Biochemist: A phenylalanine sits on a helix of our target, proteasome assembly chaperone 3 from Saccharomycetaceae, among greasy and charged neighbours. The binder is a nanobody, numbered sequentially.

Target: MFHRESTVELPSQLGGGELSVLAIHFTNQVLLQLRYNGELDTTFEVSRQGLGQLHQMGSNGELRDTMADYKAVSKLGNSDDAKLPVVCTQLAELVFRTVVDGIETFEPRNLLVTMSSKLWYHGSHDFETLMFVLKTIKQMYT

Starting nanobody: QVQLQESGGGLVQPGGSLRLSCAASGTTLRPLLWGWYRQAPGKERELVASISLGGYTHYAESVEGRFTISRDNVKNTLYLQMNSLKPEDTAMYYCRDLLDDSWGQGTQVTVSS

Predicted structure:
């Protein structure tokens, strides 16, 4: 078990405020918290379905669509928002590939993400918010 | 080892269309944040369009409504459909993993009558 954490301010164009990120790594699960202005209000469990290894890249360069290999399930909070499962799946893809050994084919099978849904409701800047959050998470491991 | 390869550039008349492609290959997994940059002579590189693994997109104001970014996660390929091309779109176009620092060779797009 080990952890990583970071606290940053969102740019004003993304609504401002404080983002605190905590990641706790267990043997086969990662717990991720995205605390926004001190708040957490939503929990999703993201599990990897099917094969736990990288599918071969053939001579034609084709890969499995691993987004279809994830299942995101609401555990707490409002489950009516179609955006949050997609966000959580993308968070899982980053976290699973950034494990300590740095090998793309090695990843945990389970992410429990708790976050503030308000982080994602700052107007129409979904891509910019996602990019900021993903860069913040990635920087915790460098 | 080359992981991103741009193609599809060329010479086209104003009002024309081109489709750029970028193939990702090797051991690198698919980019989470993937985009197209361009650099005109004497200017700095600028982000033109970007797309997340889950399909969120962003466009530079100068190309919105004319350019469409897309990706094929099975083929691990990024596309830029460029319509209604203008002379000011003339530039070297680069695809890039936005979480990575490396650049490819690019593909030239020239719009002239």
């Amino acid at each position: 078990m080990f952890h990583r954490e970071s606290t940053v301010e969102l740019p004003s164009q993304l609504g401002g405020g404080e983002l605190s990120v905590l990641a706790i790594h267990f043997t086969n699960q990662v717990l991720l918290q995205l605390r926004y202005n001190g708040e957490l209000d939503t929990t999703f469990e993201v599990s990897r379905q099917g094969l736990g290894q990288l599918h071969q890249m053939g001579s034609n360069g084709e890969l499995r669509d691993t987004m279809a290999d994830y299942k995101a399930v609401s555990k707490l909070g409002n489950s009516d928002d179609a955006k949050l499962p997609v966000v959580c799946t993308q968070l899982a893809e980053l976290v699973f590939r950034t494990v300590v050994d740095g090998i793309e084919t090695f990843e945990p099978r389970n992410l429990l993400v708790t976050m503030s849904s308000k982080l994602w409701y700052h107007g129409s800047h979904d891509f910019e918010t996602l990019m900021f959050v993903l860069k913040t998470i990635k920087q915790m491991y460098t | 080892q080359v992981q991103l390869q741009e193609s599809g550039g060329g010479l086209v008349q104003p009002g024309g269309s081109l489709r750029l492609s970028c193939a990702a290959s090797g051991t690198t997994l698919r980019p989470l944040l993937w985009g197209w940059y361009r650099q005109a002579p004497g200017k700095e590189r600028e982000l033109v369009a970007s797309i997340s693994l889950g399909g969120y997109t962003h466009y530079a104001e100068s190309v919105e409504g004319r350019f469409t970014i897309s990706r094929d996660n099975v083929k691990n390929t990024l596309y830029l459909q460029m319509n209604s091309l203008k002379p000011e779109d003339t530039a070297m176009y680069y695809c890039r993993d936005l979480l990575d620092d490396s650049w490819g060779q690019g593909t030239q797009v020239t719009v002239s009558s």

Structural biologist: That is the target's F127. Every structure and outcome here is computed, with no experimental check. Changed residues are the binder's, and the partners they touch are the target's.

Biochemist: Take L53->Q/L99->F. In CDR2, L53 rests on M67 and E93; in CDR3, L99 lies against K135, its backbone bonded to K138.

Structural biologist: Predicted affinity decreases sharply. Q53 hydrogen-bonds to R97 and F99 reaches M131 and L134, but the binder shifts and its L33 loses F127 and L134. Either change could be responsible.

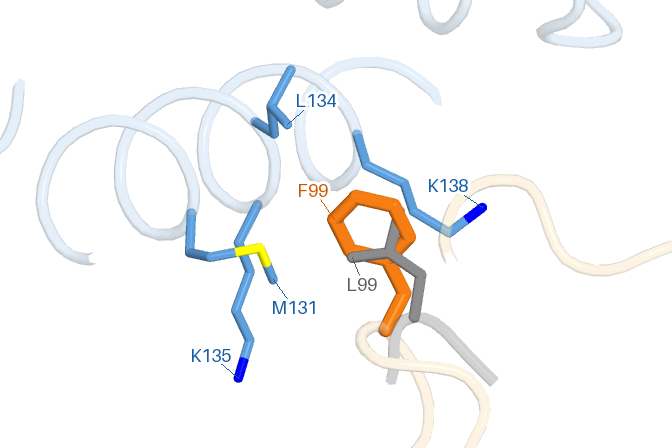
L99->F beside M131, L134, K135 and K138, with the old side chain gray, the new one orange and target residues blue. The close-ups each come from a single predicted structure, whose polar contacts are dashed; the description keeps to bonds found in a majority of the models.

Biochemist: And R30->L/L33->I/L53->I/Y56->V? In CDR1, R30 forms a salt bridge with E93, and L33 covers F127, M131 and L134. CDR2's Y56 spans V86, V87, D126, F127 and L130.

Structural biologist: It scores about level, so we keep the start. In a shifted pose, I33 retains only M131, and V56 meets M67, V86 and Q90. The contacts don't explain why those losses cost so little.

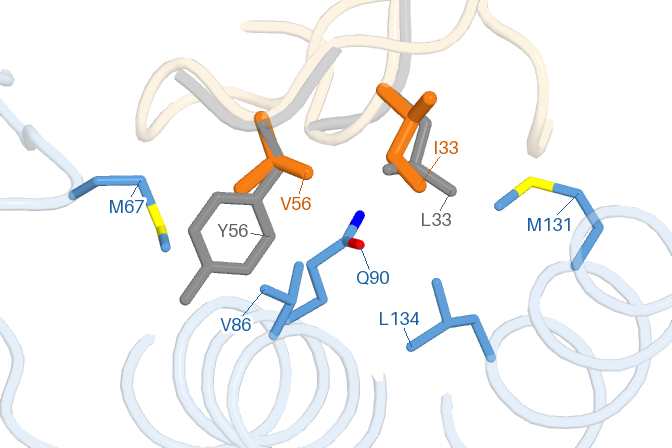
Y56->V and L33->I near M67, V86, Q90, M131 and L134, with the old binder laid onto the new pose.

Biochemist: What about G26->V/L53->I? G26, in CDR1, has no steady partner, and L53 touches M67 and E93.

Structural biologist: Predicted affinity increases, making this the working design. V26 grazes M57, G61 and L63, while I53 adds Q90. Its branched shape may fit that helix better, though neither change is tested alone.

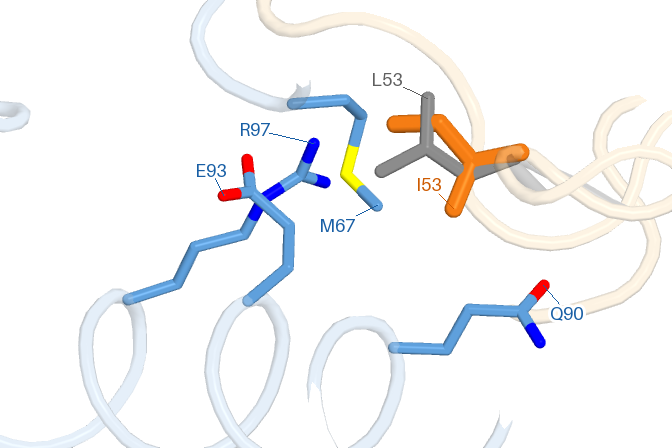
L53->I with M67, Q90, E93 and R97.

Biochemist: R30->T? Here the arginine runs along loop residues L63, R64 and D65, and its backbone bonds to R97.

Structural biologist: It scores below the working design. T30 keeps D65 and the backbone bond, but the pose moves and the binder's S52 loses Q90. Arginine's reach probably steadies this particular design.

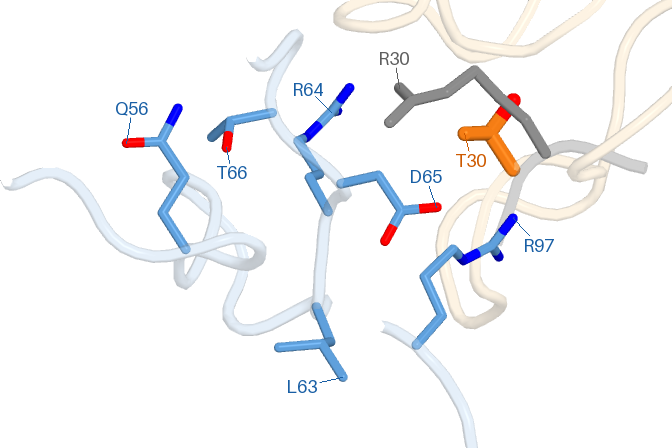
R30->T near L63, R64, D65 and R97.

Biochemist: How does I51->Y/S52->K fare in CDR2? I51 only brushes F127, while S52 sits against it and hydrogen-bonds to Q90.

Structural biologist: The pair is predicted to destabilize the complex greatly. Neither new residue finds a steady partner, and the binder shifts. Lysine may be too long for the serine's niche, though the tyrosine could also contribute.

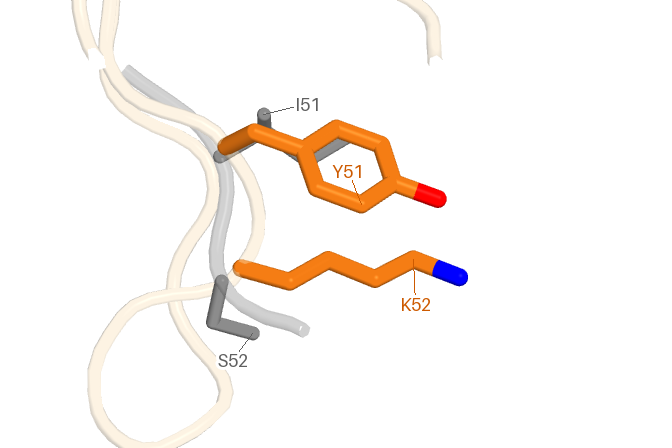
S52->K and I51->Y, with the old binder laid onto the new pose and no target residue close enough to draw.

Biochemist: Consider L29->S/Y56->P. CDR1's L29 leans on Q56 and R97, and Y56 covers the patch around V86 and F127.

Structural biologist: That scores far below the working design. The pose changes, S29 has no lasting contact, and P56 touches only M67. Lost hydrophobic cover is a likely cause, and proline may distort the loop.

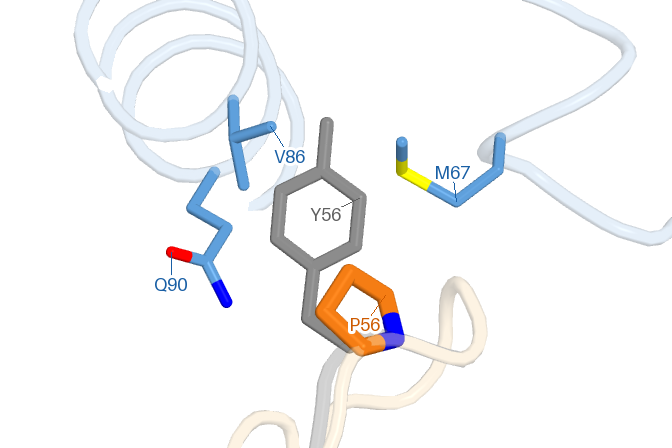
Y56->P near M67, V86 and Q90, with the old binder laid onto the new pose.

Biochemist: S50->V? That CDR2 serine touches F127.

Structural biologist: Predicted affinity decreases. Valine still meets F127, but the binder's S52 loses that ring and its Y56 loses V87 and L130. The extra bulk may push its neighbours away.

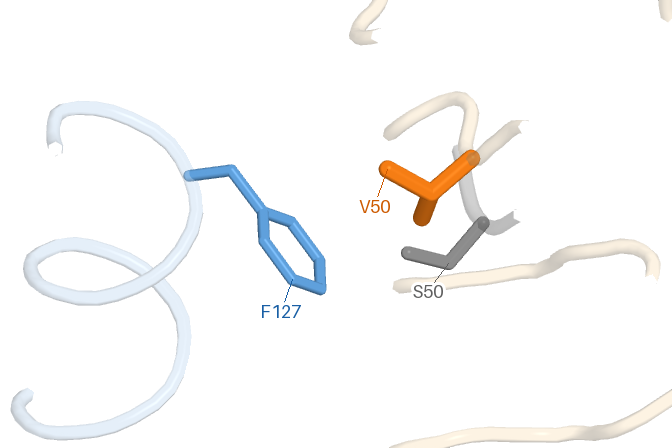
S50->V beside F127.

Biochemist: What does D100->Y do? This CDR3 aspartate has no regular partner.

Structural biologist: It is predicted to stabilize the complex and is carried forward. Y100 hydrogen-bonds to R97 and E104 and lies against E104 and K138. The larger side chain apparently reaches surface that aspartate leaves unused.

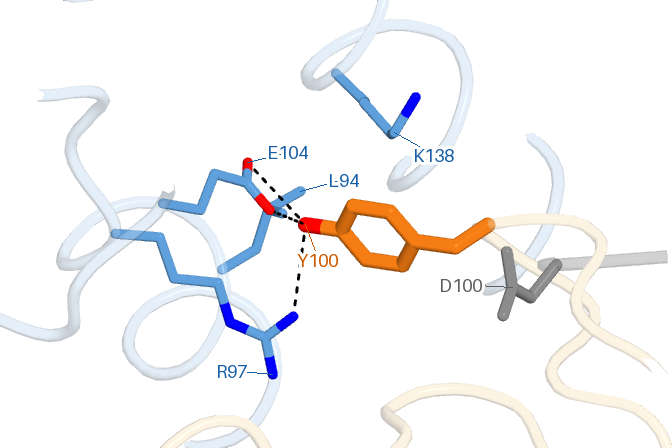
D100->Y with L94, R97, E104 and K138.

Biochemist: Take L29->Y/R30->H/L32->F/L98->R. L29 touches R97 and E104, and R30 pairs with D69 and E93. CDR1's L32 rests on E93, L94 and R97, and CDR3's L98 on F127.

Structural biologist: Predicted affinity decreases steeply, and no reliable binding mode emerges. Three new rings might crowd CDR1, but there are no trustworthy contacts to show it.

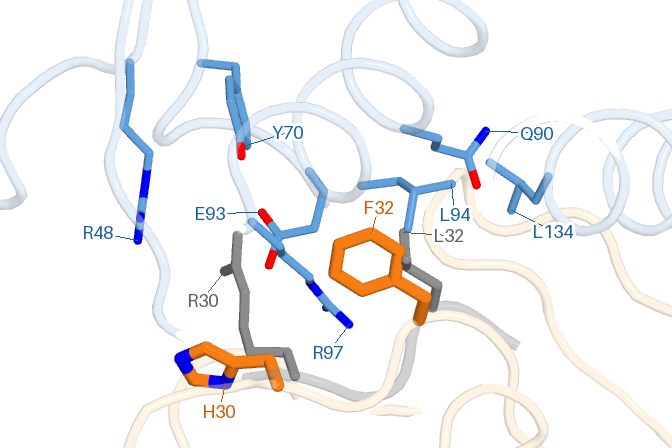
L32->F and R30->H, laid onto the earlier design's pose, near R48, E93, L94 and R97.

Biochemist: And L29->F/I53->L/H58->R/L98->E? L29 and L98 sit as before, I53 touches M67, Q90 and E93, and CDR2's H58 meets F127 and hydrogen-bonds to E128.

Structural biologist: Predicted affinity is about unchanged, so the working design stays. F29 keeps R97, L53 keeps only E93, R58 lies on F127 and E128, and E98 skims F127 and K135. These positions seem tolerant, unless the effects cancel.

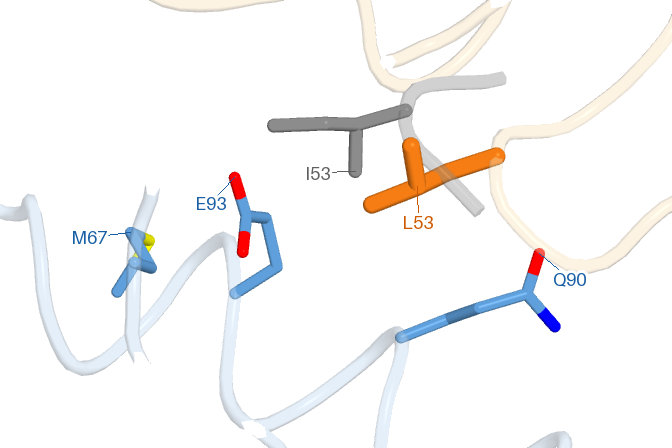
I53->L with M67, Q90 and E93.

Biochemist: What of S50->V/S52->Y/I53->A/G54->T? Both serines touch F127, I53 lies on the E93 helix, and S52 and the G54 backbone bond to Q90.

Structural biologist: The variant scores far lower. Y52 contacts V86, Q90, F127 and L130, but the binder moves, both bonds to Q90 vanish, and A53 hardly reaches the helix. CDR2 probably needs small residues to approach closely.

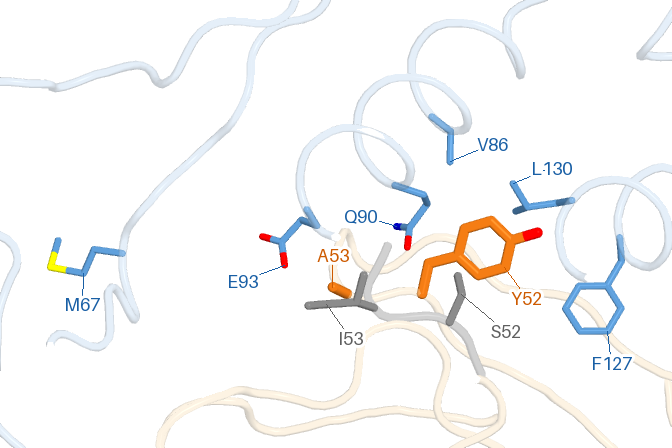
S52->Y and I53->A among M67, V86, Q90, E93, F127 and L130.

Biochemist: L99->Q? The leucine now lies against L134, K135 and K138.

Structural biologist: It is predicted to destabilize the complex severely, leaving no dependable pose. Lysine stems are greasy despite their charged tips, so together with L134 they probably suit leucine better than a polar amide.

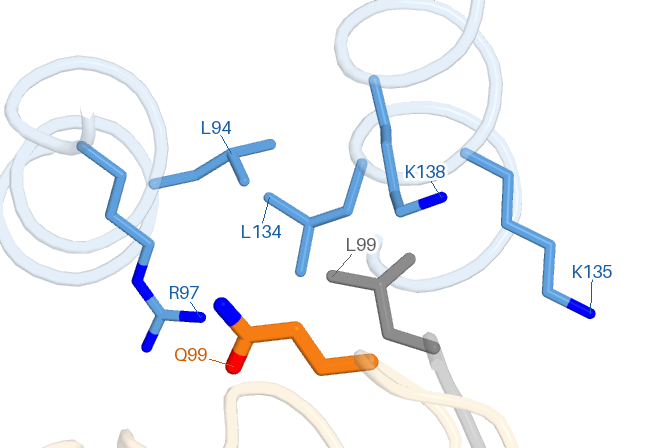
L99->Q, laid onto the earlier design's pose, near L134, K135 and K138.

Biochemist: How about V26->K/R30->T/L32->M/Y56->F? V26 has no steady contact, and R30 pairs with D69 and E93 but sits near the like-charged R48. L32 touches E93, L94 and R97, and Y56 covers its patch and bonds to the K83 backbone.

Structural biologist: This scores above the working design and replaces it. K26 stays free, T30 keeps the backbone bond to R97, M32 adds Q90, and F56 holds the patch without a hydroxyl. The binder's T28 and L29 gain H55, though Y100 loses its hydrogen bonds. R30->T scores lower alone in an earlier design, so context seems to matter, and no single change can take the credit.

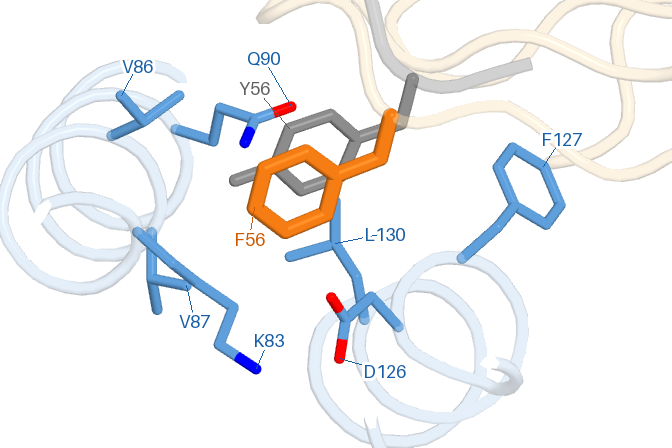
Y56->F with K83, V86, V87, D126, F127 and L130.

Biochemist: L33->W/S52->E? L33 covers F127, M131 and L134, and S52 touches F127 and bonds to Q90.

Structural biologist: Predicted affinity decreases greatly. Both new residues hydrogen-bond to Q90, yet the pose shifts and L134 and H55 contacts are lost. The pair may be too bulky for the space beside F127.

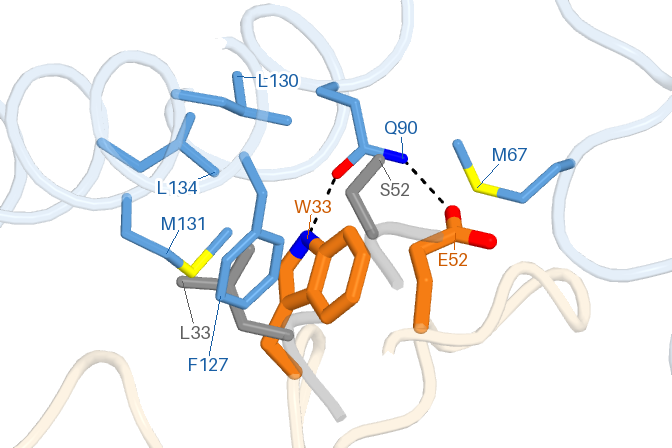
L33->W and S52->E near Q90, F127, M131 and L134.

Biochemist: And L29->Q/F56->K? L29 touches H55 and R97, while F56 spans the patch from K83 to L130.

Structural biologist: It scores far below the working design, with no credible pose. Placing a charge on that largely hydrophobic patch, near K83, is a plausible cause, but the glutamine may share the blame.

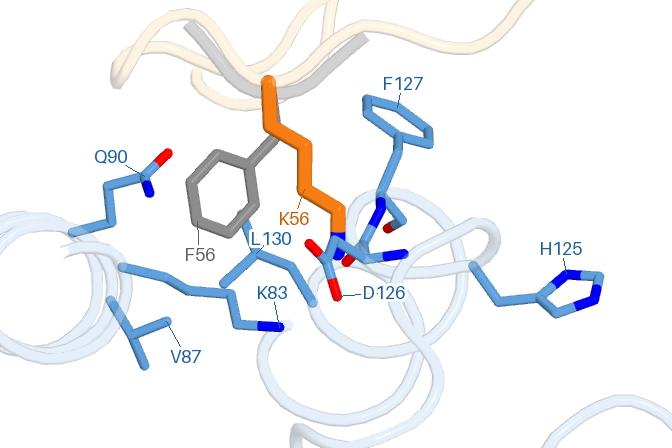
F56->K, laid onto the earlier design's pose, near K83, V87, D126, F127 and L130.

Biochemist: What about L29->M/S50->A? L29 again touches H55 and R97, and S50 touches F127.

Structural biologist: The score holds roughly steady, and the working design stays. M29 keeps R97 and A50 keeps F127, although CDR1 loses H55. The serine's hydroxyl appears dispensable.

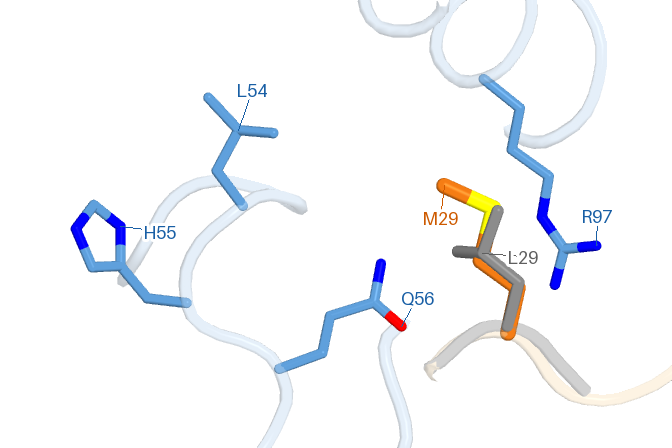
L29->M near L54, H55, Q56 and R97.

Biochemist: Which design comes out best?

Structural biologist: The one carrying G26->K/R30->T/L32->M/L53->I/Y56->F/D100->Y. It scores far above the start, with a confidently predicted interface.

Final nanobody: QVQLQESGGGLVQPGGSLRLSCAASKTTLTPMLWGWYRQAPGKERELVASISIGGFTHYAESVEGRFTISRDNVKNTLYLQMNSLKPEDTAMYYCRDLLYDSWGQGTQVTVSS

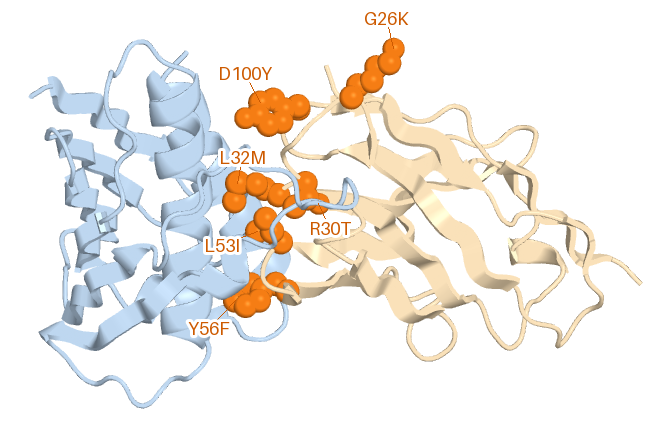
The final complex, with the target pale blue, the binder pale orange and side chains that differ from the start as orange spheres.

Biochemist: So what does this target want?

Structural biologist: The predictions favor a close fit around its F127: leucine at binder position 33, small residues at 50 and 52, and a ring at 56 over V86, V87 and L130, although one valine variant holds level. Binder residues S52 and G54 hydrogen-bond to Q90, while hydrophobic side chains at 29, 32 and 53 line the helix bearing E93 and R97. In CDR3, leucine at 99 and tyrosine at 100 suit the surface around K138.

The clearest things to avoid are glutamine at 99 and valine at 50. Variants with large residues at 52, or proline or lysine at 56, also score far lower, though always alongside other changes.